# Designing a minibinder for a Sutterellaceae deacetylase

The target is a histone deacetylase/acetoin utilization protein from Sutterellaceae.

Target sequence: MSTGLFTHESCYRHITGFSSPDSPERIRAIEERLVASGLESAFCRKQTERQASLEDLLRAHDQQYVDHVCSLIPPKEGELVHISEDTIVSHDSWTAALESAGCVLEALDEVHFGKLTNAFCCVRPPGHHAHRDKAEGFCIFNNVAIAALYARDVLGIERIAVLDIDAHHGDGTEDILAGLEGIHFFSFFEKEIFPYPKLESLASNIHKFALAAGDRGEAACEVIRSKWEPLIRDCHPQLILISAGFDAHMADFMSGLDFSDLDYAHITRIIDDIARSVCDEKIVSVLEGGYEPRSLSRAVVAHIRTLAHV

Starting binder: MTREERLRRLFRRMIFLLQRFIRLFQRYIENPDDDNGEERLERIFDAFREFVHFARRFFRFLLR

The predicted pose of the binder on its target:
Amino acid sequence: MSTGLFTHESCYRHITGFSSPDSPERIRAIEERLVASGLESAFCRKQTERQASLEDLLRAHDQQYVDHVCSLIPPKEGELVHISEDTIVSHDSWTAALESAGCVLEALDEVHFGKLTNAFCCVRPPGHHAHRDKAEGFCIFNNVAIAALYARDVLGIERIAVLDIDAHHGDGTEDILAGLEGIHFFSFFEKEIFPYPKLESLASNIHKFALAAGDRGEAACEVIRSKWEPLIRDCHPQLILISAGFDAHMADFMSGLDFSDLDYAHITRIIDDIARSVCDEKIVSVLEGGYEPRSLSRAVVAHIRTLAHV
Amino acid sequence: MTREERLRRLFRRMIFLLQRFIRLFQRYIENPDDDNGEERLERIFDAFREFVHFARRFFRFLLR
């Protein structure tokens, strides 16, 4: 039993401006709490410099989109460019985005080839709002969709479940994965907030479940147990990917959900129990949202401790 | 959480929602010939609705 913690230094160089909720402080707070918690011996830490290749990106994204993002990267440090209404890039954002996705691919290789049981990727920028041809929600390239397609098309993993526990629906992930053979996407989210998803799924492999403002973790656990779990067992996945957002936390200002630190541990335990029964506990979990640094850091620790059984 | 801490968090969210709405509308005006004009307008209305609903909750909380 071994759990990997994957990181990349370029996440700190992705500068998004004073007012953006997605700041380097998010990752710094997580790292500081992991050290303070004394859990470093509980998992294998790996700092990566792997970049997603053009081929990796093109499994999920259109060539024109990749070229467009590249063309908008500011040539000078200190400059900021909005590539959407809420998504900002700066001089080093290109490298950070490629390493964010590459970090997940590295973790996926380690889990697939048996070096690790499971892994958490502490990455930035996040990915689950990035569509085939559009950035939004602080997301540039879709880390988890790139990983799912790499797992299927390169590693030969025929059946994959992608679970999104962020407070915001992973609309980019839905866009990219809809209708694909062997991949199922499950998402719960707060209704009536960004990205304002429609109730109807784009395809039968997309499973969307709305929660209401004020809901606590018990509601999410019920969705996982009563809705996700039967469907996951029916598709018999060989790998579980998690879009692990922590912005449903009661202290987070970007959603109206009221999850506690303990709720994240319970959610993770249910998912881990399912994974143990269907795919030998093979989980690659990827950071998405979470914008209040103190609660984010506590929720991530609760998540990682549960993955590592400590 | 204290009332002051809660007010600060609600205020941060309100400002973020307003800024996103403004930028969505600015991008719409600046790109008048884009396809999907109706979808873009729908997204702008959704963002505005979210801001208005949240702003109303913020001021209701503030006035208590």
């Amino acid at each position: 039993m071994s759990t990997g913690l994957f990181t990349h230094e370029s996440c700190y160089r992705h500068i998004t401006g004073f007012s953006s909720p997605d700041s380097p402080e998010r990752i710094r707070a997580i790292e500081e709490r992991l050290v303070a918690s004394g859990l470093e011996s509980a998992f294998c830490r790996k700092q990566t410099e792997r970049q997603a290749s053009l081929e990796d990106l093109l499994r999920a994204h259109d060539q024109q989109y990749v070229d467009h993002v590249c063309s908008l990267i500011p040539p000078k440090e200190g400059e900021l460019v909005h590539i959407s209404e809420d998504t900002i890039v700066s001089h080093d954002s290109w490298t950070a985005a490629l390493e964010s996705a590459g970090c997940v691919l590295e973790a996926l290789d380690e889990v697939h080839f048996g070096k690790l049981t499971n892994a958490f990727c502490c990455v930035r920028p996040p990915g689950h709002h990035a569509h085939r041809d559009k950035a939004e929600g602080f997301c540039i390239f879709n880390n988890v969709a790139i990983a799912a397609l790499y797992a299927r098309d390169v590693l030969g993993i025929e059946r994959i479940a992608v679970l999104d526990i962020d407070a915001h629906h992973g609309d980019g992930t839905e866009d990219i994965l809809a209708g694909l053979e062997g991949i199922h996407f499950f998402s719960f989210f707060e209704k009536e907030i960004f990205p304002y998803p429609k109730l109807e799924s784009l395809a039968s492999n997309i499973h969307k479940f709305a929660l209401a403002a004020g809901d606590r973790g018990e509601a999410a656990c019920e969705v996982i147990r009563s809705k996700w779990e039967p469907l996951i067992r029916d598709c018999h996945p060989q790998l579980i990917l998690i879009s692990a957002g922590f912005d449903a936390h009661m202290a987070d200002f970007m959603s109206g959900l009221d999850f506690s630190d303990l709720d994240y541990a319970h959610i993770t335990r249910i998912i881990d129990d399912i994974a143990r029964s269907v795919c030998d506990e093979k989980i690659v979990s990827v950071l998405e949202g979470g914008y209040e640094p103190r609660s984010l850091s506590r929720a991530v620790v609760a998540h990682i401790r549960t993955l590592a059984h400590v | 959480m204290t009332r002051e801490e809660r007010l600060r968090r609600l205020f941060r969210r309100m400002i973020f929602l307003l800024q996103r709405f403004i930028r969505l509308f600015q991008r719409y005006i600046e790109n008048p010939d884009d396809d999907n004009g109706e979808e873009r307008l729908e997204r702008i209305f959704d963002a505005f609705r979210e801001f208005v609903h949240f702003a109303r909750r913020f001021f209701r909380f503030l006035l208590r």

All structures and binding effects described here are predicted by computation, not measured in a laboratory.

## Helix 1 and the target's F253 loop

Trial 1. What happens when the binder takes R9->F, R13->Y and D46->F?

Result: The modelled interface deteriorates, and the starting design remains the parent. R9 and R13 lose their hydrogen bonds to the target backbone at A251 and S255. Both new rings lie against target F253, while F46, like the aspartate it replaces, touches target Y196. The added aromatic contact may not repay the lost hydrogen bonds.

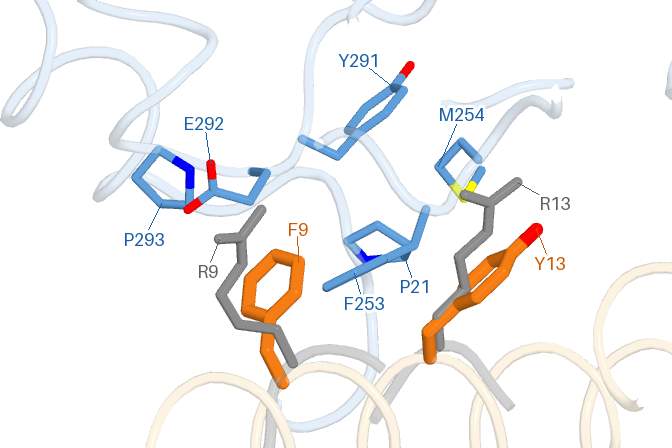
R9->F and R13->Y near target P21, F253 and Y291, with the old binder overlaid on the new pose, old side chains gray, new ones orange and target residues blue. These views use one predicted model apiece and draw its polar contacts as dashes; the discussion ignores those that don't recur across predictions.

Trial 2. How does the binder fare with R9->K, R13->N and H53->L?

Result: The calculation favors this set, and all three mutations enter the parent. K9 trades the hydrogen bond to target A251 for contact with F253 and a salt bridge to E292. The shorter N13 gives up target M254 and S255 but hydrogen-bonds to the F253 backbone. Position 53 makes no lasting target contact in either form. Polar groups seem to suit this loop, though no mutation is tested alone.

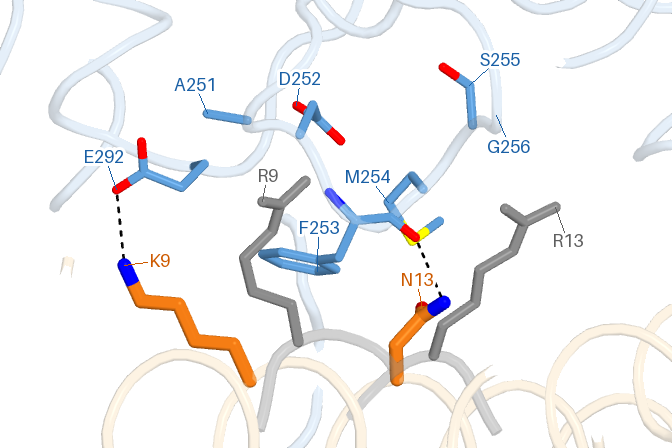
R13->N and R9->K beside target F253, S255 and E292.

## Helix 2 and the target's Y196 region

Trial 3. What follows from E39->D, R43->F and D46->E?

Result: The modelled interface deteriorates sharply, so the parent stays. F43 lies against target F194 and Y196 but cannot keep the arginine's salt bridge to E136. D39 loses a marginal contact with target K198, and E46 still touches Y196. The binder also moves, and its E50 loses a hydrogen bond to the target's F194 backbone. The missing charge at 43 is a plausible cause.

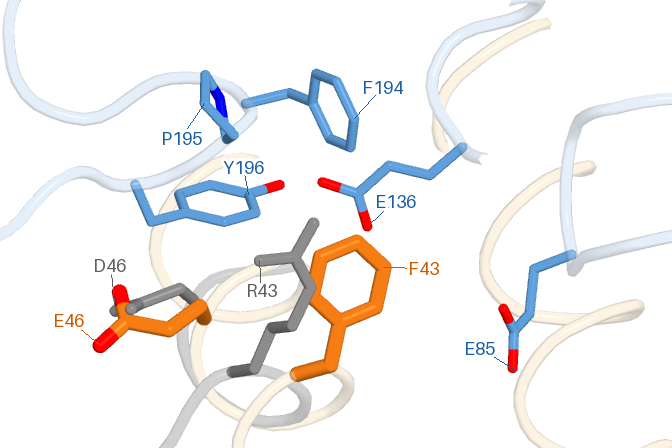
R43->F and D46->E near target E136, F194 and Y196.

Trial 4. What is the effect of R12->L with E50->R?

Result: The pair is strongly disfavored by the calculation and is dropped. The binder can no longer be placed reliably, so its new contacts are unknown. In the parent, R12 hydrogen-bonds to the target's F18 backbone, while E50 rests against target I193 and hydrogen-bonds to Y196 and the F194 backbone. Leucine has no polar side-chain group, and arginine turns an acceptor into a donor, so either could be responsible.

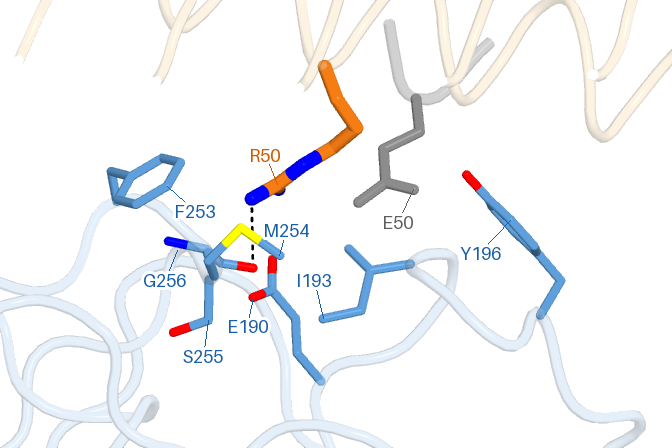
E50->R near target E190, I193 and Y196.

Trial 5. How do A47->T and F54->W affect the design?

Result: Together they are expected to help, and both are carried forward. F54 only grazes target F253, whereas the larger W54 settles against S255 and G256. T47 has less contact with target Y196 than alanine does. The binder repositions, bringing M1 against target M250 and A251 and pairing R6 with target D258, while R12 loses its bond to F18. Tryptophan's broad ring is the likelier contributor, but it is not isolated.

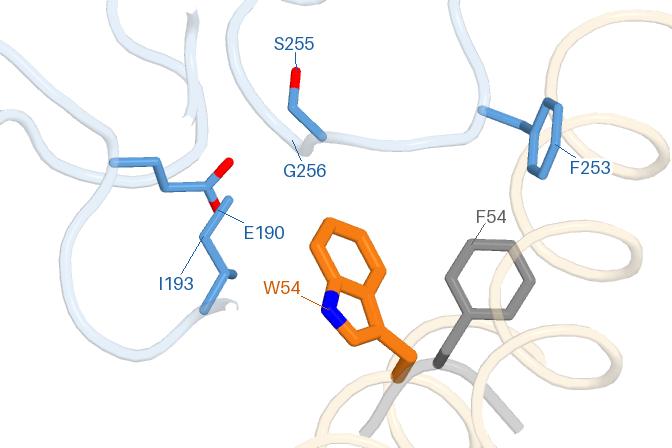
F54->W beside target F253, S255 and G256.

## The basic residues of helix 1

Trial 6. What comes of R12->A, R23->H and R57->K?

Result: These mutations are expected to hurt considerably, and the parent is retained. A12 still touches target F253. H23 keeps the hydrogen bond to the target's E85 backbone and adds one to H82, while position 57 only skims target E190 and A213 either way. The contacts do not readily explain so large a drop, although removing positive charge near an acidic surface may contribute.

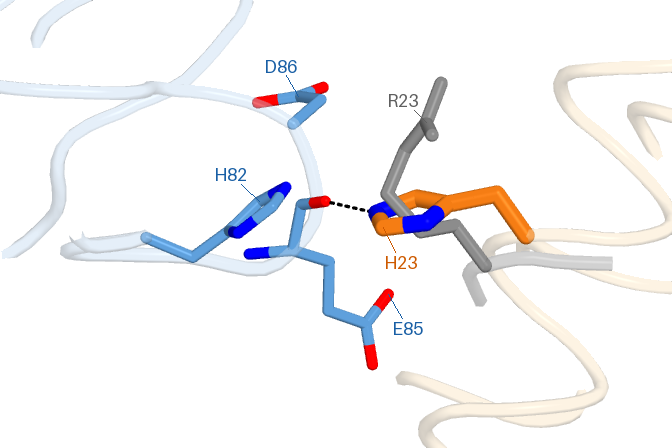
R23->H near target H82, E85 and D86.

Trial 7. Where do K9->Q, R12->G and L24->E lead?

Result: The calculation disfavors them, and none is kept. In the parent's current pose, K9 hydrogen-bonds to the target backbone at M250 and S255; Q9 retains only contact with F253. G12 loses target F253 and is a poor helix former. E24 puts a negative charge beside target E85, where leucine is neutral. The binder shifts and gains a salt bridge from its E5 to target R294, apparently too little compensation.

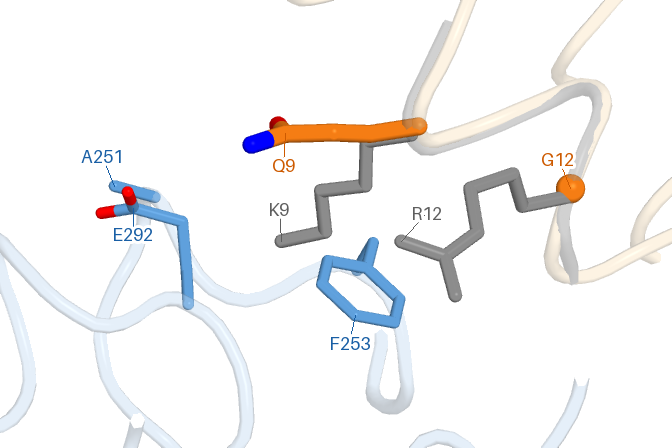
K9->Q and R12->G near target A251, F253 and E292, with the old binder overlaid on the new pose.

## Around the two helices

Trial 8. What do F21->Y and D46->E do?

Result: The modelled interface is essentially unchanged, and the parent stands. Neither ring at position 21 engages the target, and either acid at 46 lies against target Y196. This tolerance suggests that D46->E is not the main problem in trial 3.

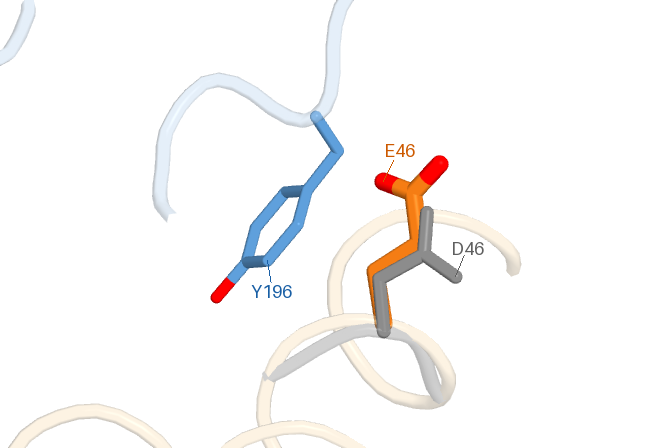
D46->E beside target Y196.

Trial 9. How does the design respond to R12->G and F16->A?

Result: The modelled interface deteriorates severely, with no dependable placement for the binder, and the pair is discarded. In the parent, R12 touches target F253, and F16 nestles among target P21, F138, F253 and M254. Alanine is probably too small to fill that hydrophobic patch. The binder keeps a pose with G12 in trial 7, which points toward F16, though the accompanying mutations differ.

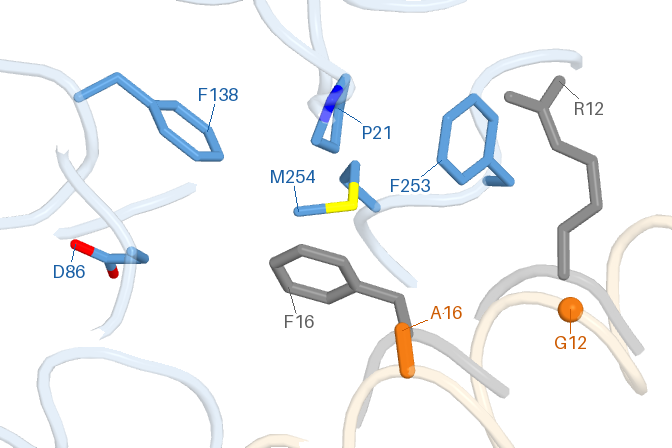
F16->A and R12->G near target P21, F138, F253 and M254.

Trial 10. What about L41->R combined with D46->E?

Result: The calculation is indifferent, so the parent continues. Position 41 has no persistent target contact as leucine or arginine. E46 again preserves the contact with target Y196.

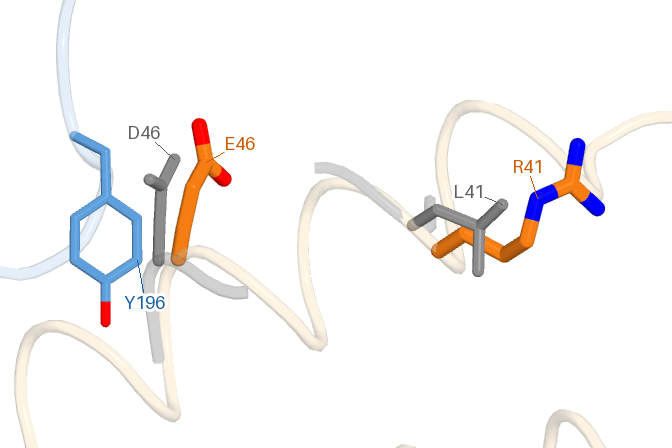
D46->E and L41->R, with target Y196.

Trial 11. What is the outcome of Q19->M and F59->M?

Result: They are expected to make little difference and are not adopted. Neither position engages the target before or after, so the flexible, nonpolar methionines add no interface contact.

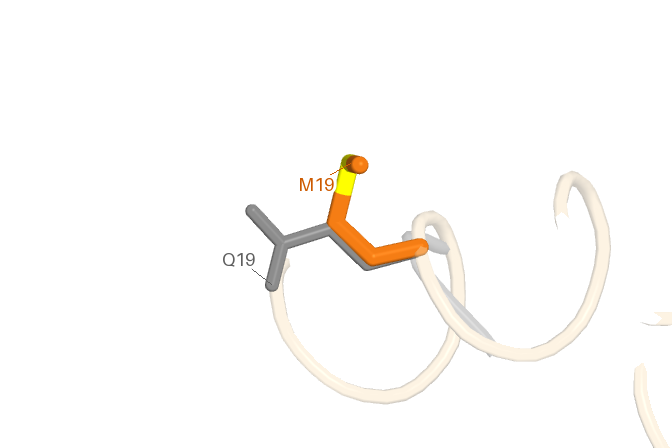
Q19->M, with no target residue close enough to draw.

Trial 12. What happens with I22->A and F61->V?

Result: The modelled interface holds about level, and the parent is unchanged. Both side chains shrink at positions that do not contact the target. Elsewhere, binder R23 gains a hydrogen bond to target H82, while M1 loses its contacts and R6 its salt bridge to target D258. Those N-terminal contacts may therefore be replaceable.

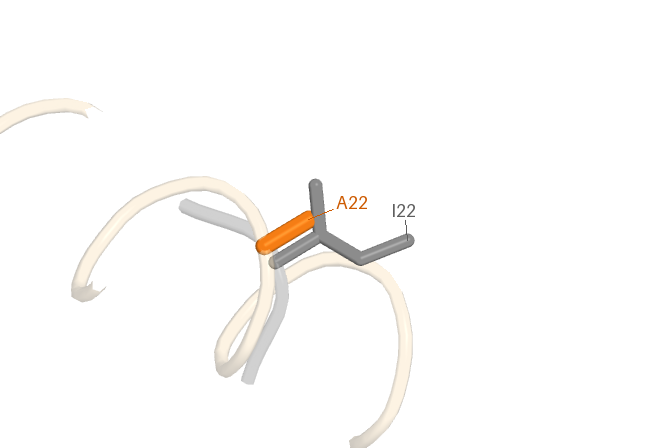
I22->A, with no target residue close enough to draw.

## The target's E85 loop

Trial 13. How does the binder fare with R23->D, R27->K and T47->Q?

Result: The set is heavily disfavored by the calculation and is left behind. R23 and R27 hydrogen-bond to the target backbone at E85 and H82, respectively, whereas D23 and K27 only brush the loop. Aspartate also brings negative charge toward target E85. Q47 gains a hydrogen bond to target Y196, but binder R43 loses contact with that ring, and binder E39 loses its salt bridge to target K134.

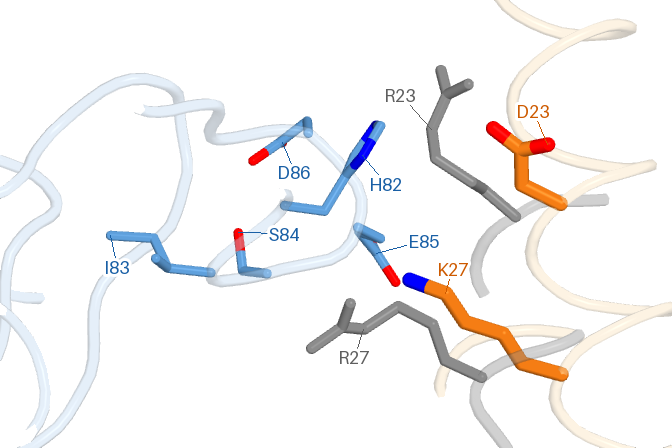
R27->K and R23->D near target H82, S84 and E85.

Trial 14. What follows from R6->N and R23->K?

Result: The pair is expected to hurt, so the parent stays. N6 loses the salt bridge to target D258. K23 lies against target H82 and E85 but lacks the backbone hydrogen bond, and binder F16 loses contact with target F253. Since trial 12 tolerates losing the D258 bridge, positive charge alone may be insufficient at 23.

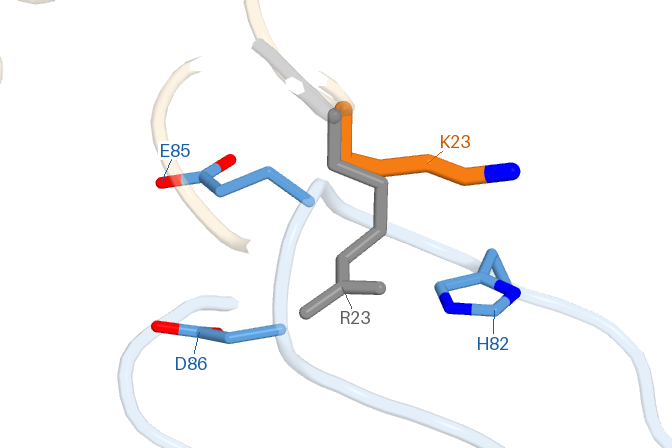
R23->K near target H82, E85 and D86.

## What the target wants

The best design is the one from trial 5, carrying R9->K, R13->N, A47->T, H53->L and F54->W. The calculation favors it strongly over the start, and its predicted interface is confident.

Final binder: MTREERLRKLFRNMIFLLQRFIRLFQRYIENPDDDNGEERLERIFDTFREFVLWARRFFRFLLR

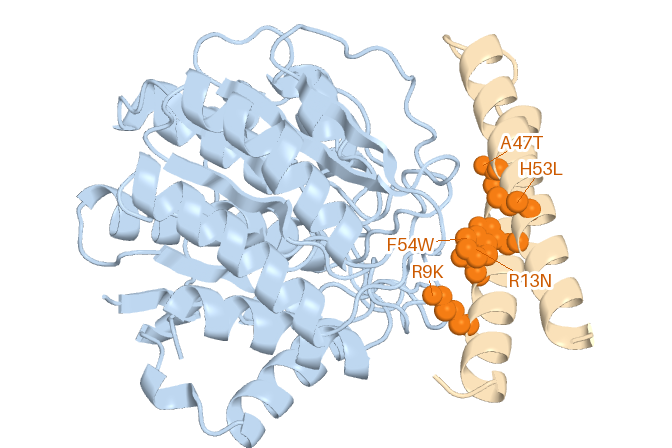
The final complex, with the target pale blue, the binder pale orange and side chains that differ from the start as orange spheres.

On binder helix 1, the predictions favor a large hydrophobic residue, F16, in the target's P21, F138, F253 and M254 patch, with K9 and N13 hydrogen-bonding to the nearby loop backbone. They also favor keeping R12, R23 and R27, although none is ever replaced alone. The latter two hydrogen-bond to the target's E85 loop, where binder R20, never mutated, pairs with target D86.

On helix 2, the favored design uses E50 as a hydrogen-bond acceptor for target F194 and Y196, and W54 to cover target S255 and G256. Binder E39, E42 and R43 complement the charges of target K134, K198 and E136. Position 46 accepts either acid, and positions 19, 21, 22, 41, 59 and 61 tolerate the substitutions tried.

The predictions disfavor combinations that trade hydrogen bonds or salt bridges for aromatic bulk at 9, 13 or 43, shrink F16, reverse the charge at 50, or place acids at 23 or 24 beside target E85.